An exposed protein surface that mixes aromatic rings, positive charges and glycine-rich loops asks a binder to cover nonpolar groups without stranding polar ones. The target, a bacterial DUF1905 domain-containing protein, presents such a site, and the starting design is a helical minibinder of 92 residues.

Target sequence: MDAFEIKLKGKVWLYTGGKSSWHFVMLPKGKSRDLRNFFAGMERGFGSLPVEVTIGKTTWRTSIFPDSKEGAYLLPLKAAVRKSEKIEAGDNVSFLLKILV

Starting binder: MDEEVKEKVKKLFRVYLELGPENFMGSEEMYNAVDELIKAVKESNLSKEEKEEILKILGFAGNINEALQKLIVAVEMPEDDPVVKKFKEELQ

All structures and binding outcomes here are computed predictions, with none measured experimentally. Each variant makes one or more swaps in the baseline, the best binder so far.

## Variant 1: M30E, L58M

Binder M30, in helix 2, rests against target F46 and F65, while binder L58, in helix 3, meets F46 through packing and a backbone hydrogen bond. With M30E and L58M, the predicted interface is about as good as the baseline's, and neither swap is kept. M58 preserves both contacts, whereas E30 only grazes the rings. A new hydrogen bond from binder N23 to the target A79 backbone may offset that loss.

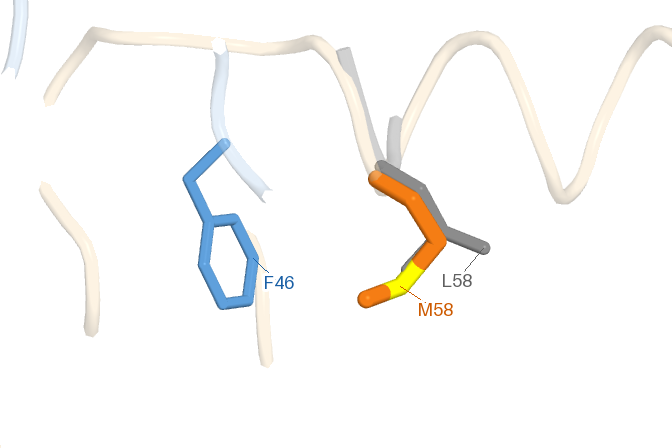
L58M beside target F46, with the old side chain gray, the new one orange and target residues blue. Only one of the repeated predictions is pictured each time, with dashes for its possible hydrogen bonds; only those that persist from model to model count as bonds in the text.

## Variant 2: Y31R, G59Q

In helix 2, binder Y31 lies against target R44 and P50 and hydrogen-bonds to S48 and S63; binder G59, in helix 3, skims target F46 and G47. Carrying Y31R and G59Q, the binder is predicted to roughly match the baseline, which stands. Both new residues make only slight contact, suggesting that the tyrosine's network is dispensable.

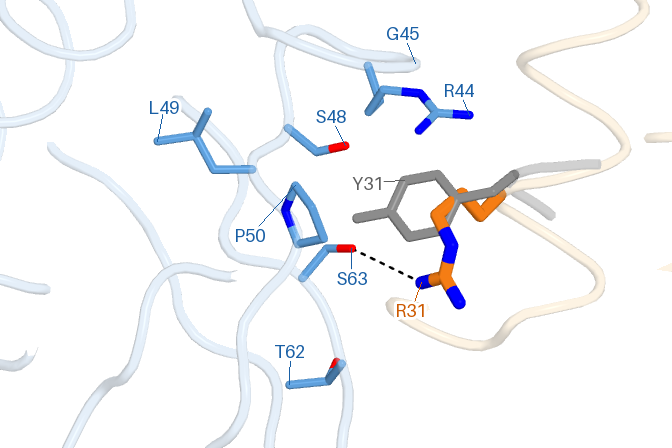
Y31R among target residues including R44, S48, P50 and S63.

## Variant 3: E22T, N65Y, L91E

Binder loop residue E22 leans on target W22 and forms a salt bridge with R82. Binder N65 (helix 4) and L91 (helix 5) lightly touch the target's G17–S20 stretch. Together, E22T, N65Y and L91E are predicted to hurt binding and are dropped. No reliable pose emerges, so the loss of the salt bridge is only one possible cause.

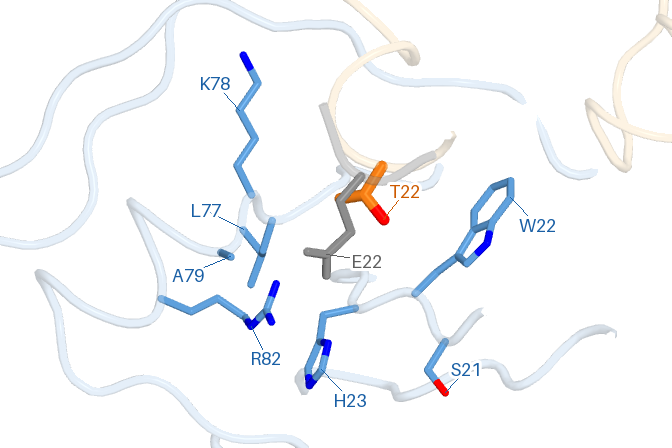
E22T with target residues including W22, K78 and R82.

## Variant 4: M25F

Binder loop residue M25 nestles against target F65 and P76. M25F is predicted to leave complex formation largely unaffected and is not retained. The ring contacts target W22 and F65, and its backbone bonds to T62, but binder V34 loses target F46. The gains and losses plausibly cancel.

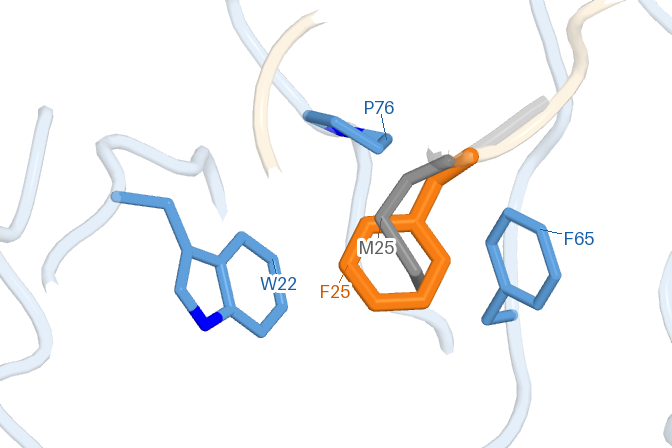
M25F with target W22, F65 and P76.

## Variant 5: E22D, L91A, Q92N

Binder E22 engages target W22 and R82, binder L91 brushes target G18 and K19, and the binder's last residue, Q92, pairs backbones with K19. With E22D, L91A and Q92N included, the binder is expected to track the baseline closely, so nothing is carried forward. D22 keeps the salt bridge, trading W22 for target K78 and the A79 backbone. N92 keeps the backbone bond, which needs no particular side chain.

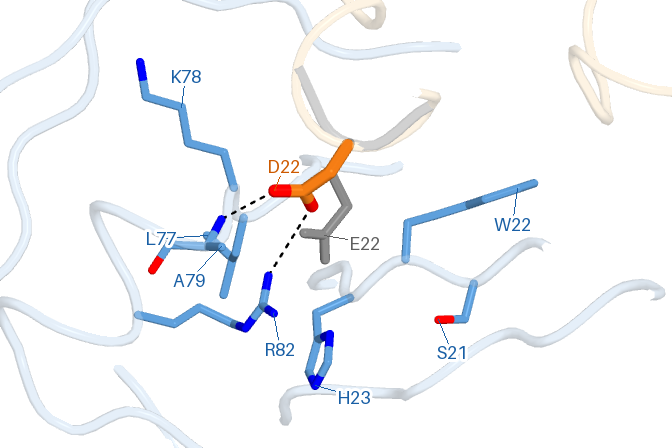
E22D near target W22, K78, A79 and R82.

## Variant 6: D35Y

Binder D35, in helix 2, forms a salt bridge with target R44. The predicted interface for D35Y is worse than the baseline's, and aspartate stays. The complex cannot be placed with confidence, but this lone swap suggests that the charge pair matters or that a bulky ring fits poorly here.

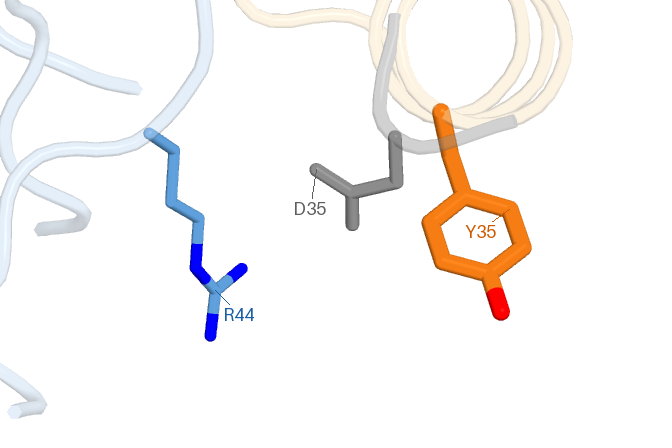
D35Y beside target R44.

## Variant 7: G59T

Binder G59 has only glancing contact with target F46 and G47. Carrying G59T, the binder forms a modelled interaction on a par with the baseline's, and the swap is set aside. T59 adds a backbone hydrogen bond to G47, perhaps worth little more than the bonds to water it would replace.

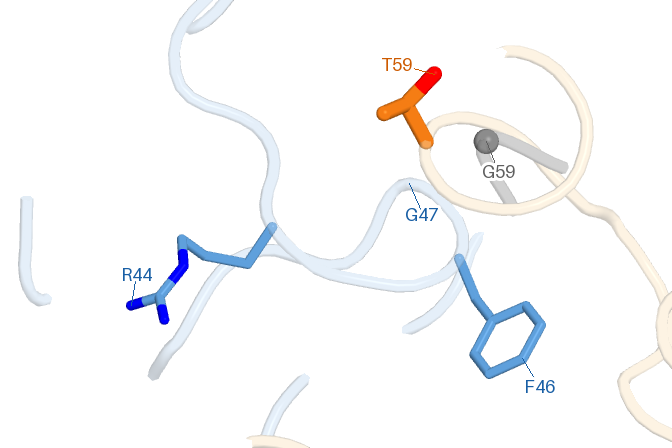
G59T with target R44, F46 and G47.

## Variant 8: E22I, E89R, Q92I

Binder E22 contacts target W22 and R82, while binder E89 (helix 5) grazes target K19 and binder Q92 bonds to its backbone. E22I, E89R and Q92I make no clear difference to predicted binding, and the baseline holds. I22 lacks the salt bridge but lies against target W22 and K78; the K19 contacts persist. Added packing of binder I64 on target F65 and binder N65 on target W22 may compensate.

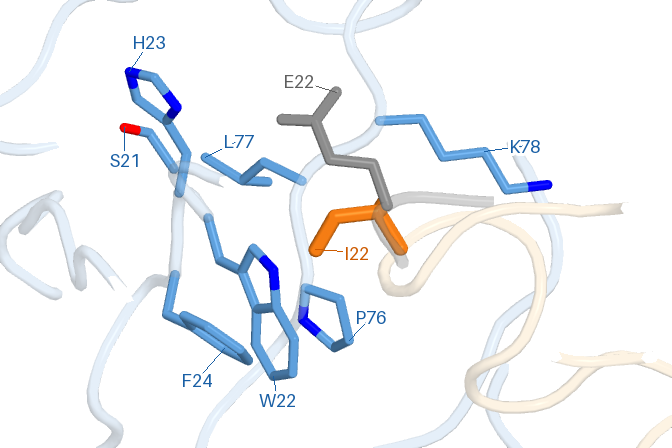
E22I with target residues including W22, L77 and K78.

## Variant 9: Y31G, L58F, N63L

Binder Y31 contacts target R44, S48, P50 and S63, binder L58 holds target F46, and binder loop residue N63 hydrogen-bonds to target Y15. Y31G, L58F and N63L are computed to leave complex formation much as it was and are not adopted. G31 bonds to R44 through its backbone, F58 retains the F46 contacts, and L63 rests on Y15. New hydrogen bonds from binder Y16, E22 and N23 may balance the missing tyrosine.

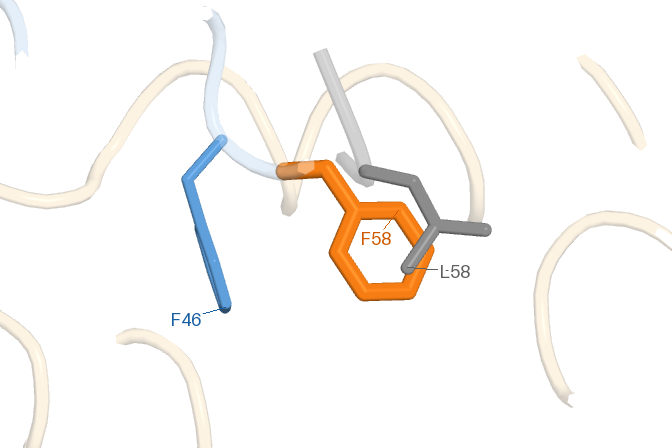
L58F beside target F46.

## Variant 10: L12F, Q92F

Binder L12, in helix 1, scarcely reaches target F46, and binder Q92 pairs backbones with target K19. With L12F and Q92F, the binder is expected to perform like the baseline, which remains in place. F92 shifts the backbone bond to target G18. Among other adjustments, F12 meets F46 as binder V34 loses it, possibly an even exchange.

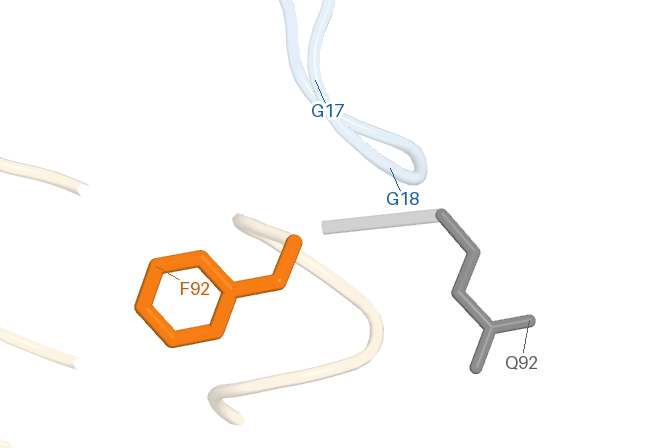
Q92F near target G17 and G18, with the old binder laid onto the new pose.

## Variant 11: P21M, F60Q

Binder loop residues P21 and F60 make marginal contact, the first with target S20 and the second with target F46 and G47. The predicted interface with P21M and F60Q is far better, and this variant becomes the baseline. M21 settles against target W22, while Q60 stays peripheral. Binder E22, F24 and I64 gain packing on target K78, F46 and F65 respectively, although binder L58 loses its packing on F46. A flexible methionine covering the indole ring is a plausible cause, but the swaps are not separated.

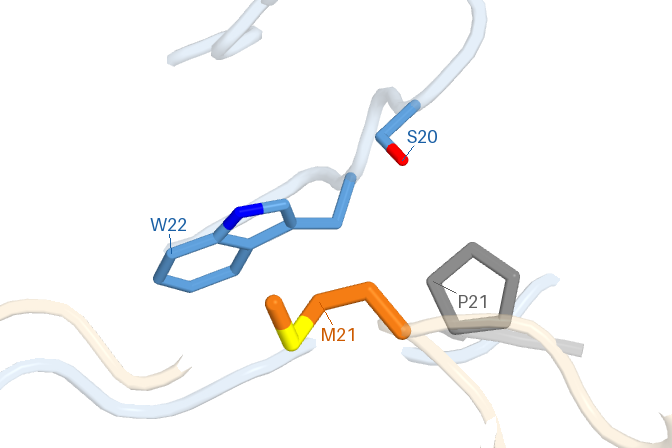
P21M with target S20 and W22.

## Variant 12: M21D, Y31V, E90P

Binder M21 covers target W22, binder Y31 contacts target R44, S48 and S63, and binder E90 (helix 5) skirts target G17–S20. M21D, Y31V and E90P weaken predicted binding and are discarded. D21 turns to target S20 and S21, V31 keeps only R44, and P90 has no stable contact. Binder E22 also leaves W22, so uncovering that ring may contribute.

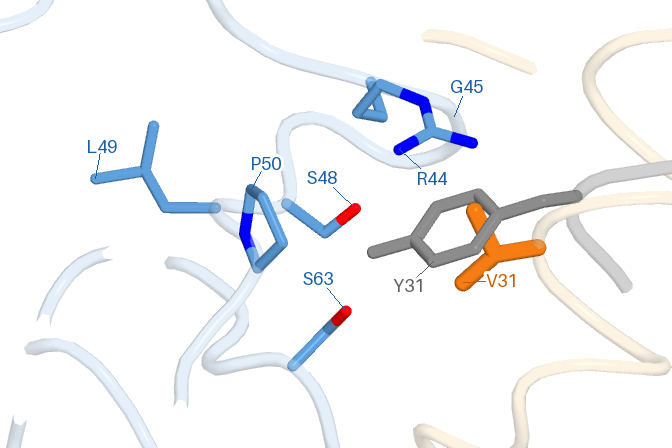
Y31V near target R44, S48 and S63.

## Variant 13: A61K

Binder loop residue A61 sits against target P66. A61K is predicted to favor complex formation strongly and joins the baseline. The lysine keeps P66 and reaches target K69, despite approaching the like charge of target R36. Its long aliphatic stem may supply useful packing, though the contacts do not fully explain so large a gain.

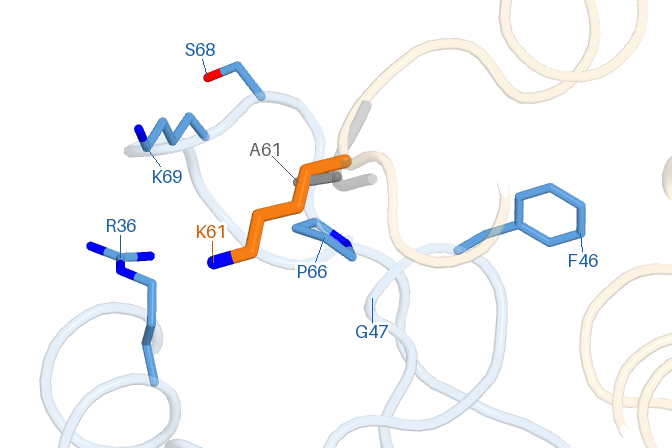
A61K among target residues including R36, P66 and K69.

## Variant 14: G26Y, K61H, L68I

Binder K61 lies along target P66 and K69. Binder loop residue G26 grazes target T62, S63 and F65, and binder L68 (helix 4) just reaches target F46. With G26Y, K61H and L68I, the binder is expected to fall far short of the baseline, which is retained. No dependable pose results; crowding at position 26 and loss of the lysine's reach are both candidates.

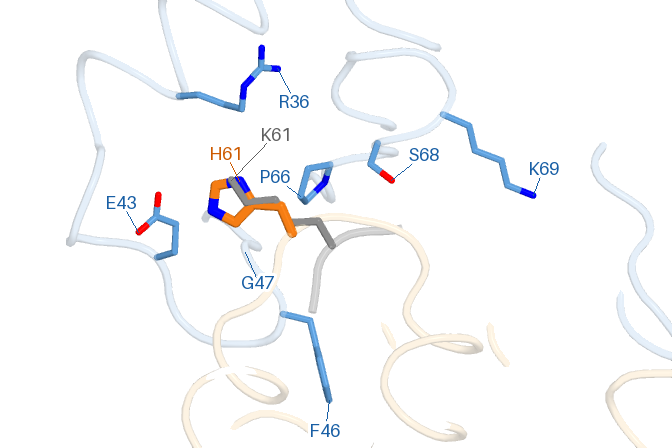
K61H near target R36, P66, S68 and K69.

## Variant 15: E22Y, M30A, N65D

Binder E22 now touches target W22, L77 and K78, hydrogen-bonds to H23 and A79, and pairs with R82. Binder M30 covers target F46 and F65, and binder N65 brushes target S20. The predicted interface with E22Y, M30A and N65D is far worse, and all three are rejected. The pose is uncertain, but removing a polar network and nonpolar packing together may be too costly.

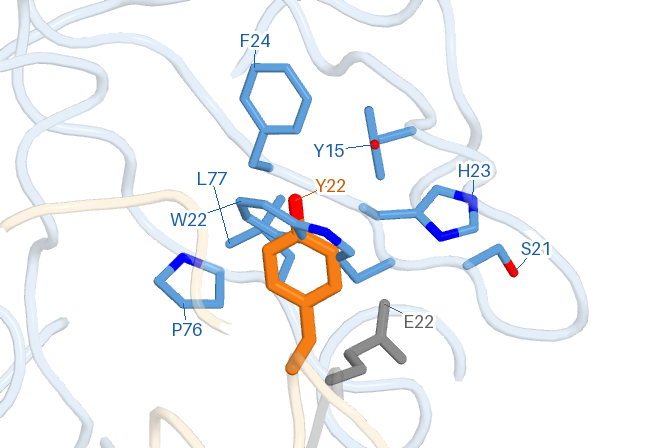
E22Y near target W22, H23 and L77, with the variant laid onto the earlier design's pose.

## Variant 16: E22D, N23D, Y31D

Binder E22 holds that same network, its loop neighbor N23 skims target K78, and binder Y31 contacts target R44, S48 and S63. Carrying E22D, N23D and Y31D, the binder forms a stronger predicted interaction and becomes the baseline. D22 retains target W22, H23 and R82 and pairs backbones with S21, while D23 takes over the bond to target A79. D31 forms a salt bridge with R44, and binder E90 gains a backbone bond to target S20. Extra negative charge probably suits these basic patches, although no swap can be credited alone.

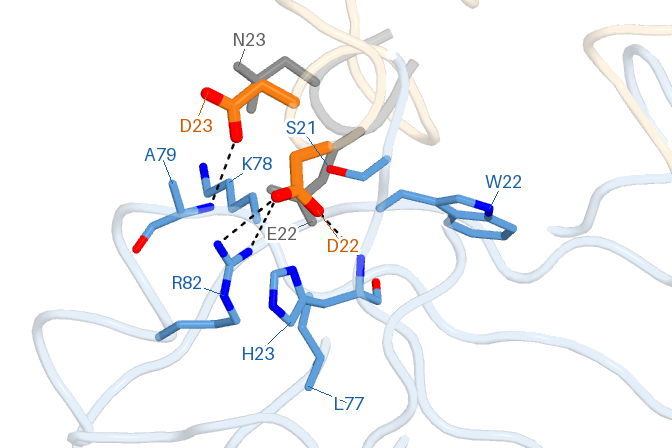
E22D and N23D with target residues including W22, H23, A79 and R82.

## Variant 17: L91S

Binder L91 only brushes target G17, G18 and S20. L91S is predicted to hurt binding, so leucine stays. S91 remains marginal, and binder K61 again approaches target R36. The local contacts do not explain the decline.

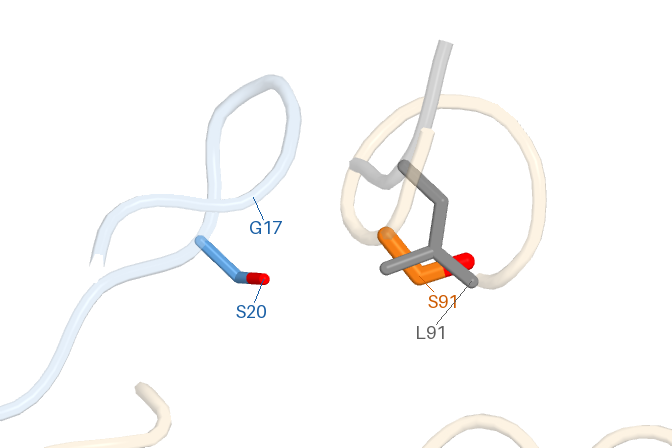
L91S with target G17 and S20.

## Variant 18: G62W

Binder loop residue G62 shares a backbone hydrogen bond with target P66. G62W is predicted to disfavor complex formation sharply and is not kept. Tryptophan contacts target Y15 and D67, but the backbone bond disappears. Glycine's small size or conformational freedom probably permits the close approach.

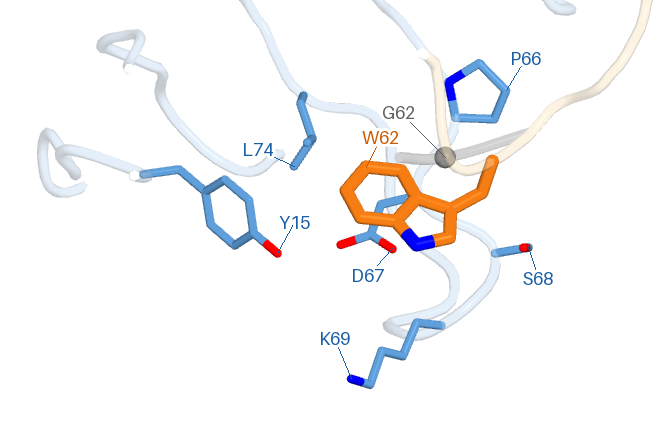
G62W near target Y15, P66 and D67.

## Variant 19: M21V

Binder M21 rests on target W22. With M21V, the binder is expected to underperform the baseline by a wide margin, and methionine stays. Valine contacts target W22 and S20, but the backbone bonds from binder D22 to target S21 and binder E90 to target S20 vanish. A short, branched side chain may reach the ring only by displacing the neighboring backbone.

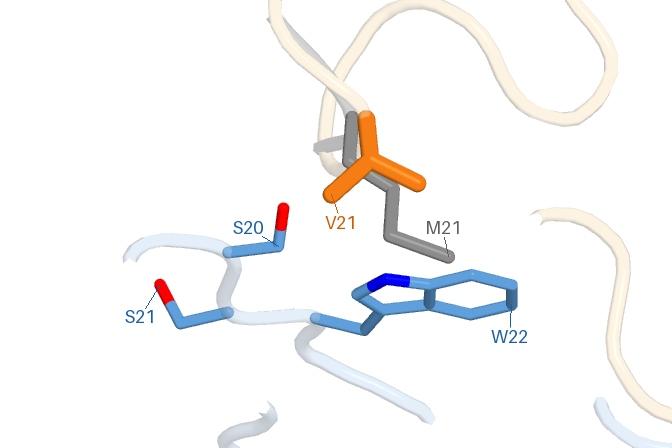
M21V with target S20, S21 and W22.

## The resulting design

The best design is variant 16, which carries P21M, E22D, N23D, Y31D, F60Q and A61K. Its interface is confidently modelled, and its predicted binding is far better than the starting design's.

Final binder: MDEEVKEKVKKLFRVYLELGMDDFMGSEEMDNAVDELIKAVKESNLSKEEKEEILKILGQKGNINEALQKLIVAVEMPEDDPVVKKFKEELQ

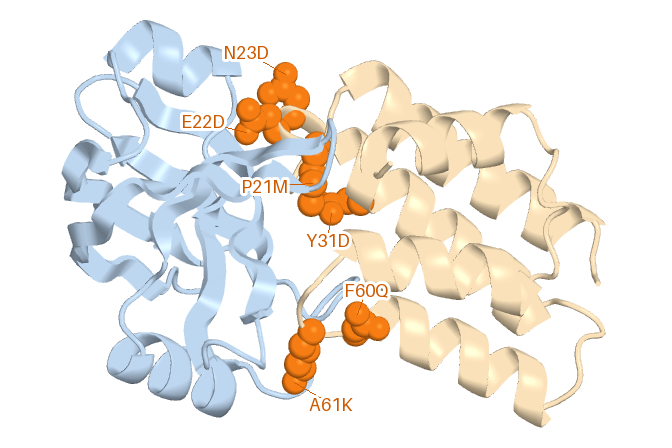
The final complex, with the target pale blue, the binder pale orange and side chains that differ from the start as orange spheres.

## What this target wants

The predictions favor nonpolar cover for the target's rings: a long, flexible methionine at binder position 21 for target W22, with binder M25, M30, L58, I64 and A67 over target F46 and F65. Around this core they favor acids, at binder positions 22 and 23 for target H23, A79 and R82, and at 31 and 35 for target R44. Lysine at binder position 61 and glycine at 62 suit the target's P66–S68 segment, where both form backbone hydrogen bonds.

The predictions argue against valine at binder position 21, tyrosine at 35, tryptophan at 62 and serine at 91, whereas positions 58, 59 and 92 accept varied side chains. Added contacts often bring no predicted gain, and they are best avoided when they cost the backbone hydrogen bonds at binder positions 22 and 62.